# Reading a nanobody's interface with a thioredoxin loop

A cysteine sits in a surface loop of our target, a thioredoxin family protein from Peribacillus, directly after an isoleucine. Neighboring loops and short helical stretches complete the site. What should a nanobody offer such a surface? All structures and binding outcomes here come from computation, not measurement.

Target: MSIHSFSLEQLQQNILDNEIYGIYIYTPICGTCQVASKMLTVVESMLHELKVERIDLNFLPDLANHYKIESVPCFLLFENGTLKERIYAFQSVPDLYTKLNR

Starting nanobody: QVQLQESGGGLVQAGGSLRLSCAASERFFKHSAMGWFRQAPGREREFLAQIISDDDKAYYAESVKDRTTISRDNAKNTVYLEMNNLNADDTGIYFCAAFVESPGDPPRVAWYWGQGTQVTVSS

Predicted structure:
């Protein structure tokens, strides 16, 4: 079993169980998703309270409808169970850090 | 605007096979994938198989890979799903999907769904 076999229900529980929680959504054919993921990894190393789950949309397609995701790459930031940031543009590490620093 | 139309659903006996077709309104040469998903009653939509337009490489969900084949006919702009040895757990709505990289700054991947076709496996 791999990490990208999460159910929507499990993911929603994780959002509630963590004060700060991130979801990074990608697909395998997405060329820019690799670069965005690398930027996110750098930001994760600087924001130790942030927990991030990386989701291949193929294995959880209903996530897109549930959170109104229109394209990938996409990052969703939750604080105390509430969606606070929706990011489609991964411009730079400093820009991403500023958006995610809670 | 991409339109997808599934066909080939219906009633199938347990142990039988299905062959579904998905016709796309546009031809995809690069940076796209077409695939099949299904949704059983009361369950989330589940990935089955995907074929990449660039090289026709196919990917399968582990749970069905031993009895499932995805293929493409470029002349007809159509993707097929064959699945053998069906059982009651295979009952559901089968959806075709396309994932297409669109131009942008930066480029992003969007998706399109078909309407779905019902497959019912009788015991």
């Amino acid at each position: 079993m791999s990490i990208h076999s999460f159910s929507l229900e499990q993911l929603q529980q994780n959002i509630l169980d963590n004060e700060i929680y991130g979801i990074y959504i990608y697909t395998p054919i997405c060329g820019t998703c690799q670069v965005a993921s690398k930027m996110l990894t750098v930001v994760e190393s600087m924001l130790h309270e942030l927990k991030v789950e990386r989701i291949d949309l193929n294995f959880l397609p209903d996530l897109a409808n549930h959170y109104k995701i229109e394209s990938v790459p996409c990052f969703l930031l939750f604080e105390n169970g509430t969606l606070k940031e929706r990011i489609y543009a991964f411009q730079s590490v400093p820009d991403l850090y500023t958006k995610l620093n809670r | 605007q991409v339109q997808l139309q599934e066909s080939g659903g219906g009633l199938v006996q347990a142990g039988g096979s299905l062959r579904l077709s998905c016709a796309a309104s546009e031809r995809f040469f690069k940076h796209s994938a077409m695939g099949w998903f299904r949704q059983a009653p009361g369950r989330e939509r589940e990935f089955l198989a995907q074929i990449i337009s660039d090289d026709d490489k196919a990917y399968y969900a582990e749970s069905v890979k031993d009895r499932t084949t995805i293929s493409r006919d470029n002349a007809k702009n159509t993707v097929y799903l064959e699945m053998n040895n069906l059982n009651a757990d295979d009952t559901g709505i089968y959806f075709c999907a396309a994932f297409v990289e669109s131009p942008g700054d930066p480029p992003r991947v969007a998706w399109y769904w078909g309407q779905g076709t019902q497959v019912t496996v009788s015991s």

Numbering runs sequentially along each chain, without an antibody scheme. Every change is made to the binder's current lead, initially the starting sequence.

## 1. R108N/V109L

Problem: If we swap in R108N/V109L, does the binder's predicted hold on the target differ?

Solution: Yes, it weakens greatly. In the lead's CDR3, R108 hydrogen-bonds to target S71 and lies against Y88, while V109 touches I29 and C30 and pairs its backbone with V72. The variant has no reliable placement. Asparagine may be too short, or leucine too large; we cannot yet tell.

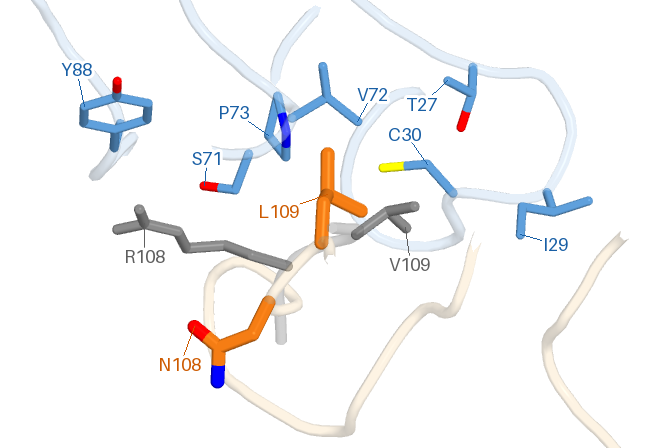
R108N/V109L laid onto the earlier pose near target C30, S71, V72 and Y88, with old side chains gray, new ones orange and target residues blue. Only one of the repeated predictions is pictured each time, with dashes for its possible hydrogen bonds; the text follows the consensus of the predictions, so the two can differ.

## 2. I52Y/R108K

Problem: Suppose I52Y/R108K were present. Would we predict a poorer binder?

Solution: Yes, a far poorer one, with no dependable pose. Lysine keeps the charge at 108 but lacks arginine's flat guanidinium group, which may suit target S71 and Y88. Tyrosine also adds bulk to CDR2, where I52 only grazes target I29.

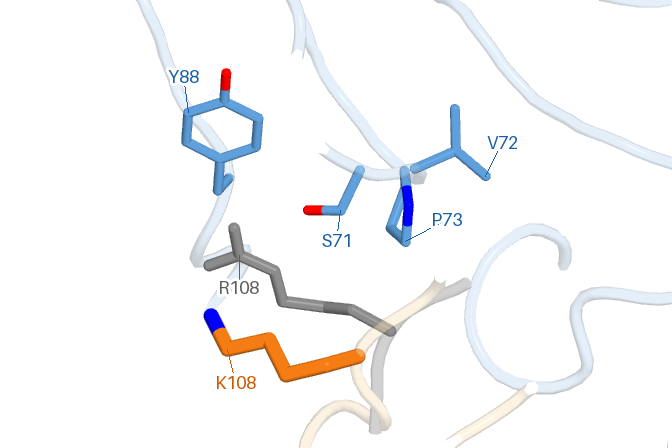
R108K laid onto the earlier pose beside target S71 and Y88.

## 3. E101D/P107V

Problem: Is predicted binding impaired by E101D/P107V?

Solution: Yes, severely, and the pose becomes uncertain. Both changes lie in CDR3. E101 merely brushes target I29 to G31, but P107 rests on T32 and hydrogen-bonds to it through the backbone. Losing proline's stiffness might loosen the loop, although the shorter acid could also matter.

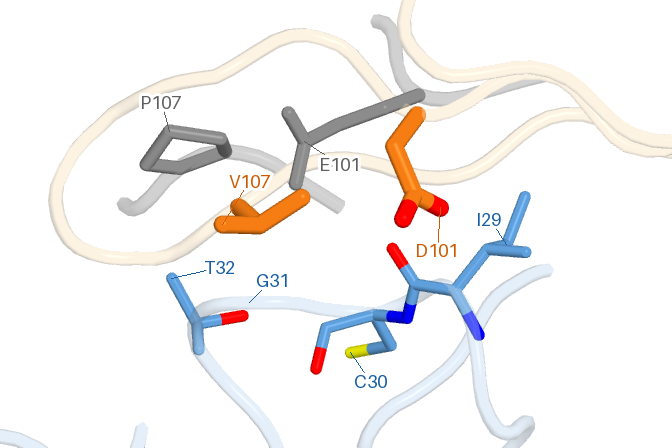
E101D/P107V laid onto the earlier pose along target I29 to T32.

## 4. D55G/V109L

Problem: With D55G/V109L swapped in, is the modelled grip any different?

Solution: Yes, it is much weaker, and no convincing complex emerges. D55 in CDR2 has no lasting target contact, though glycine could make its loop floppier. Leucine at 109, beside target C30, appears in a second loss, again with a companion change.

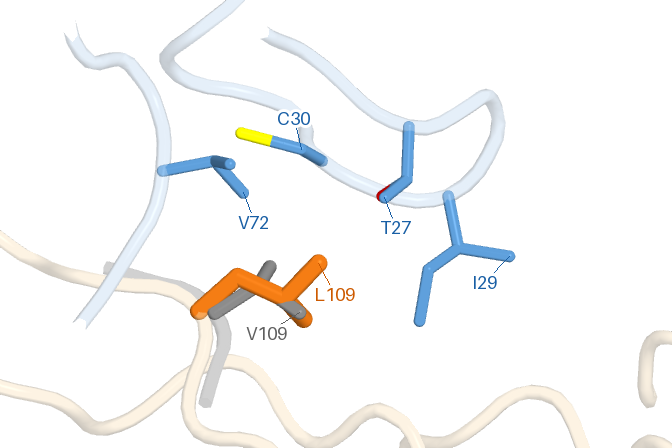
V109L near target I29, C30 and V72.

## 5. F99K/A110P

Problem: Suppose the binder carried F99K/A110P. Would its expected binding be poorer?

Solution: Yes, far poorer, with no settled position. In CDR3, lysine puts a charge where F99's ring meets target T27. A110 hardly reaches target E70, but proline could distort the backbone right beside the pairing with V72.

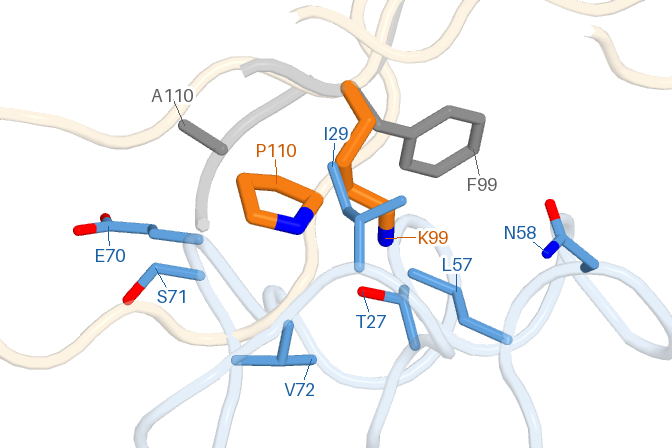
F99K/A110P laid onto the earlier pose near target T27, E70 and V72.

## 6. K57E/Y59I/F99Y

Problem: Does K57E/Y59I/F99Y impair predicted binding?

Solution: Not at all; it enhances it. Y99 keeps the contact with target T27, adds I29 and N58, and hydrogen-bonds to N58. CDR2 positions 57 and 59 make no consistent contact before or after. The new hydroxyl is thus a plausible explanation, though not an isolated one. All three changes enter the current lead.

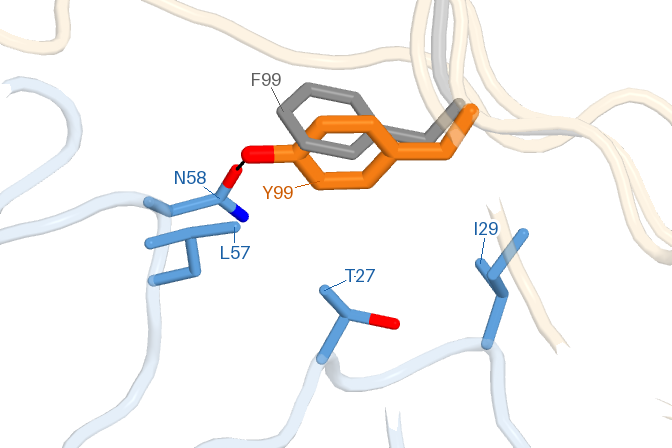
F99Y among target T27, I29, L57 and N58.

## 7. S32I/I59L/Y99I

Problem: If we introduce S32I/I59L/Y99I, does the computed hold change?

Solution: Yes, it falls sharply, leaving no trustworthy pose. Isoleucine at 99 offers neither a ring for target T27 nor a hydroxyl for N58. The change in CDR1 also enlarges S32, which skims target I29, while I59 has no regular contact to lose.

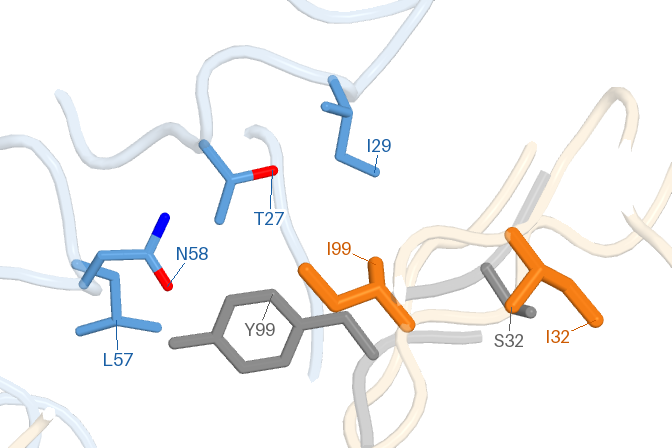
S32I/Y99I near target T27, I29 and N58.

## 8. A33N/R108N

Problem: Imagine A33N/R108N in place. Is the binder predicted to be poorer?

Solution: Yes, much poorer, and it cannot be placed with confidence. A33 in CDR1 lies against target I29, and asparagine makes it larger and polar. R108, the partner of target S71 and Y88, has now been replaced in three losing designs, so suspicion gathers there.

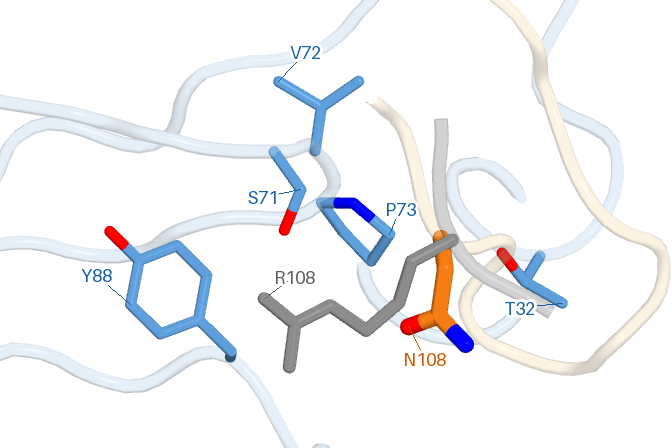
R108N laid onto the earlier pose near target S71 and Y88.

## 9. I52S/V109L

Problem: Is modelled binding impaired by I52S/V109L?

Solution: No, it improves. L109 keeps target C30 and the backbone pairing with V72, but gives up I29 and its side-chain contact with V72. S52 touches I29, as I52 does in the lead, and binder Q50, E57 and I59 now join it. Meanwhile, binder A33 eases off I29, framework F37 leaves target P61, and framework R45 loses its backbone bond to D62.

Perhaps the smaller serine lets CDR2 close around I29. Leucine at 109, despite designs 1 and 4, is evidently acceptable in this setting. Both changes carry forward.

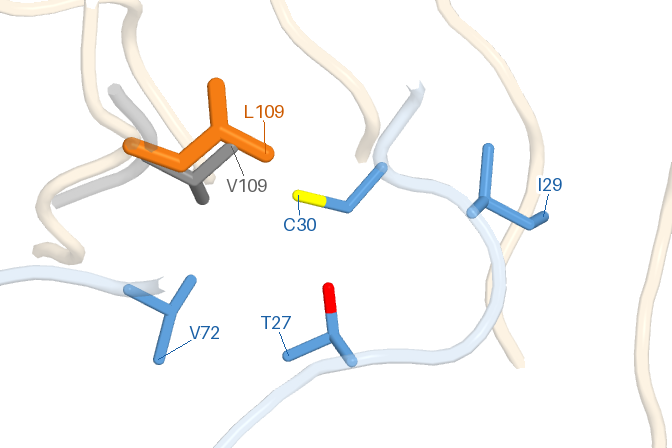
V109L beside target T27, I29, C30 and V72.

## 10. Y99A/R108G/L109F

Problem: Swap in Y99A/R108G/L109F: is the predicted hold any different?

Solution: Yes, drastically weaker, with no clear pose. Alanine and glycine strip away the side chains that hydrogen-bond to target N58 and S71, while phenylalanine adds bulk near C30. Any of these could account for the loss.

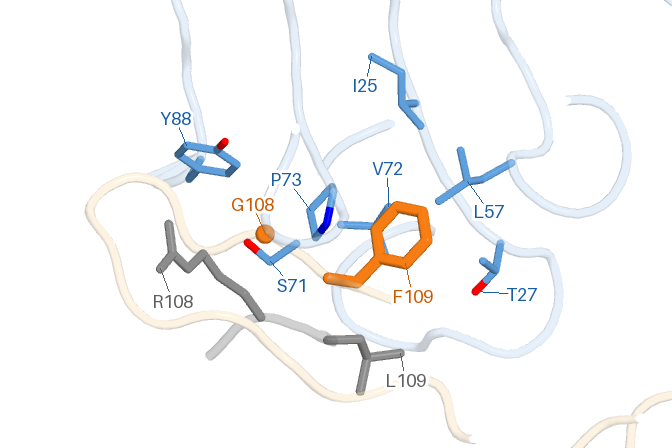
R108G/L109F laid onto the earlier pose near target T27, S71, V72 and Y88.

## 11. H31R/A33N

Problem: Suppose H31R/A33N were present. Would we expect a poorer binder?

Solution: No, a better one. In CDR1, A33 by now scarcely reaches target I29, whereas N33 rests against it and hydrogen-bonds to its backbone. Position 31 has no stable contact either way. N33 is the likelier contributor, which suggests that design 8 suffers from losing R108 or from its different background. This pair joins the current lead.

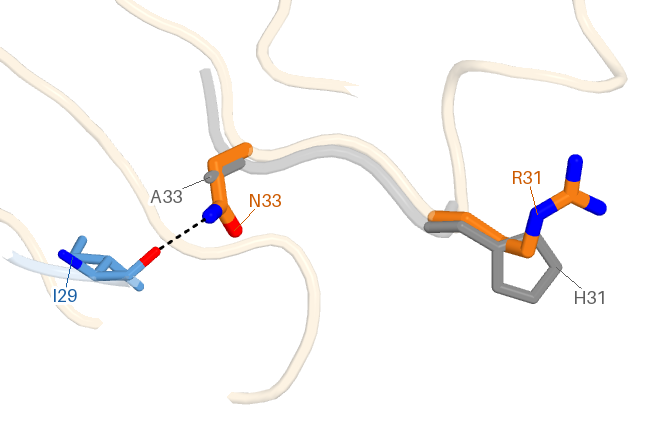
H31R/A33N with target I29.

## 12. Y99H/L109T

Problem: Is computed binding harmed by Y99H/L109T?

Solution: Yes, badly, and the placement is unreliable. Histidine can form hydrogen bonds but may not reach target N58 as tyrosine does. Threonine brings a smaller, more polar side chain to leucine's contact with target C30.

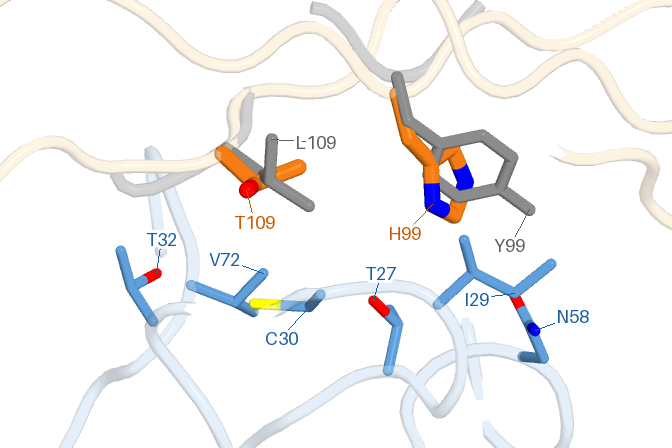
Y99H/L109T near target T27, C30, N58 and V72.

## 13. Y99F/L109F

Problem: If we substitute Y99F/L109F, does the modelled grip differ?

Solution: Yes, it is far weaker. F99 still touches target T27 but cannot hydrogen-bond to N58. F109 retains C30 and the V72 backbone pairing. Binder F37 regains target P61, yet binder D105 and P106 lose target Q91 and F90, respectively. The missing hydroxyl may matter, or the ring at 109 may displace CDR3.

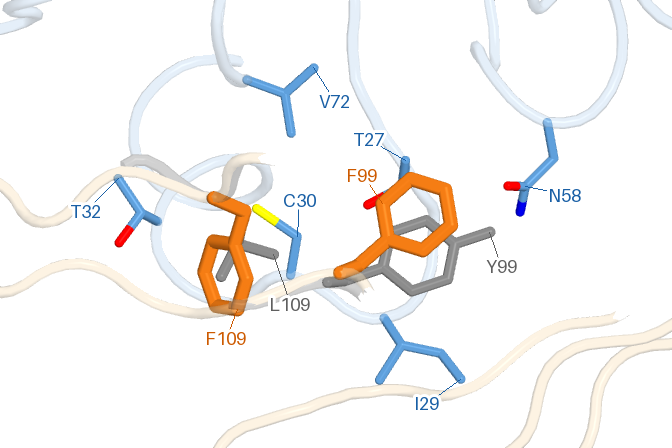
Y99F/L109F among target T27, C30, N58 and V72.

## 14. S52V/D105Q

Problem: Given S52V/D105Q, would the binder be predicted to do worse?

Solution: Yes, far worse, with no credible pose. Valine restores a branched, nonpolar side chain beside target I29, possibly undoing the closer fit. D105 in CDR3 bonds to target Q91 through its backbone, so any effect of glutamine may come through loop shape.

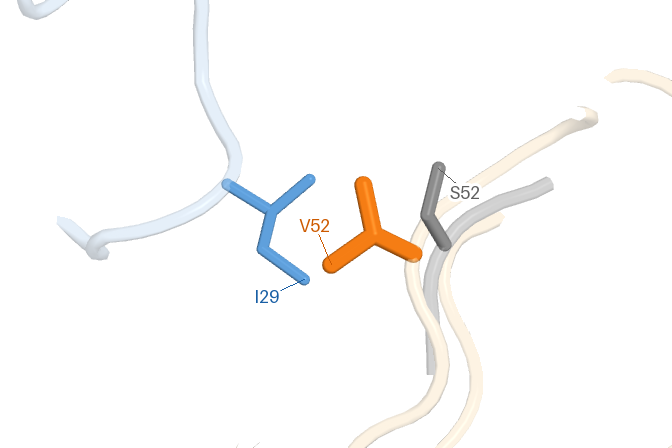
S52V laid onto the earlier pose beside target I29.

## 15. D105W/L109F

Problem: Is expected binding impaired by D105W/L109F?

Solution: Yes, heavily. W105 only brushes target Q91, and the backbone hydrogen bond is gone. F109 again preserves the contacts with C30 and V72. The Q91 bond also disappears in design 13, so phenylalanine may be disturbing the loop in both, although tryptophan could do so too.

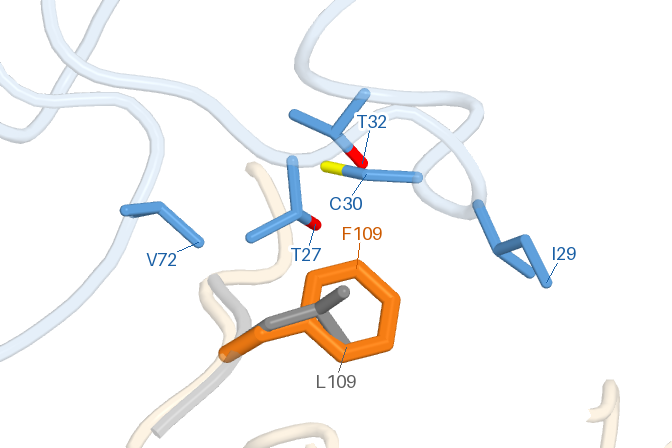
L109F near target C30, T32 and V72.

## 16. S52G/P106A

Problem: With S52G/P106A swapped in, does the predicted hold change?

Solution: Yes, it weakens, though less steeply than in the other losses. G52 keeps only a glancing touch on target I29. In CDR3, P106 lies against target A89 and F90; alanine loses both, and binder D105 lets go of Q91. Proline probably supplies both a nonpolar surface and loop shape.

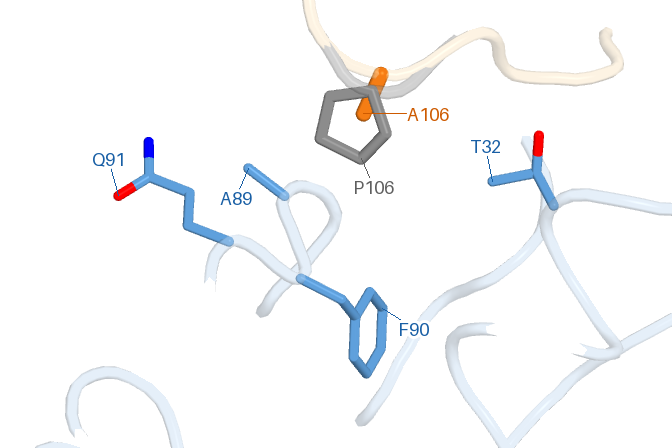
P106A near target A89, F90 and Q91.

## 17. P107L/R108L

Problem: Suppose we had P107L/R108L. Would the computed binding be poorer?

Solution: Yes, far poorer. L107 keeps the backbone bond to target T32 and adds side-chain contact. L108 still lies against S71 and Y88 but cannot supply arginine's hydrogen bond to S71. Binder D105 and P106 also lose target A89 to Q91. Nonpolar contact apparently cannot make up for that bond, the loop's shape, or both.

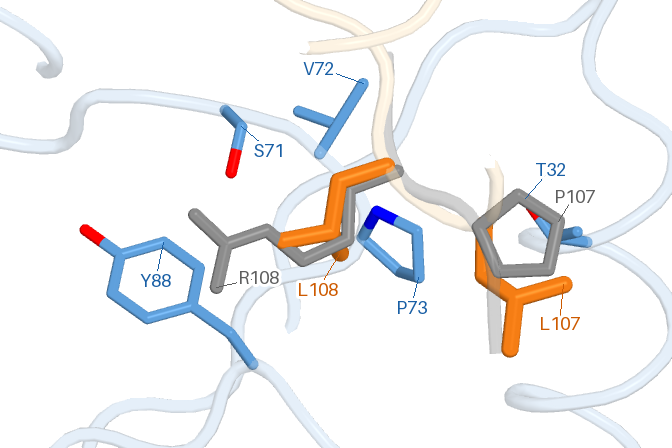
P107L/R108L near target T32, S71 and Y88.

## What this target wants

The best design is design 11, carrying H31R/A33N/I52S/K57E/Y59I/F99Y/V109L. It is predicted to bind far better than the start, with moderate confidence in its interface.

Final nanobody: QVQLQESGGGLVQAGGSLRLSCAASERFFKRSNMGWFRQAPGREREFLAQISSDDDEAIYAESVKDRTTISRDNAKNTVYLEMNNLNADDTGIYFCAAYVESPGDPPRLAWYWGQGTQVTVSS

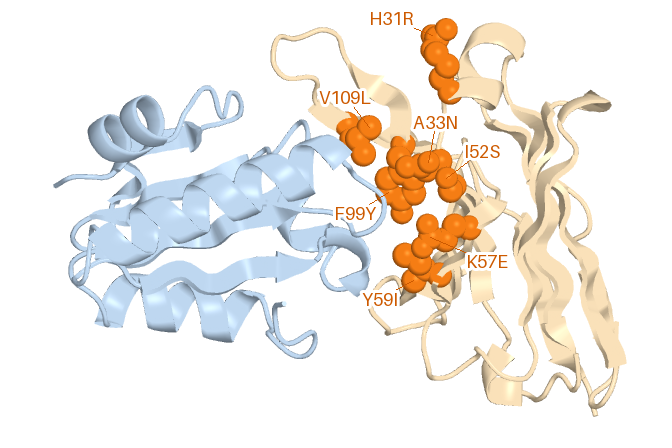
The whole final complex, with the target pale blue, the binder pale orange and side chains differing from the start as orange spheres.

Changes always come in groups, so single-position preferences are inferences. Around target I29, the predictions favor asparagine at binder 33 to bond with the backbone, a small serine at 52, and nearby contact from Q50 and I59. At target N58, they favor hydrogen bonds from binder Y99 and Q50, flanked by framework F37 and F47.

In CDR3, they favor keeping D105, P106 and P107 along target A89 to Q91 and T32, and R108 against S71 and Y88. Position 109 suits a medium aliphatic side chain beside C30, leucine in the best design, with its backbone paired to V72. Binder W111, never varied, spreads its broad ring over target L57, A64 and I69 to S71.

The predictions argue against replacing R108, even with lysine, giving up Y99, removing the prolines at 106 and 107, or putting a ring or a polar side chain at 109.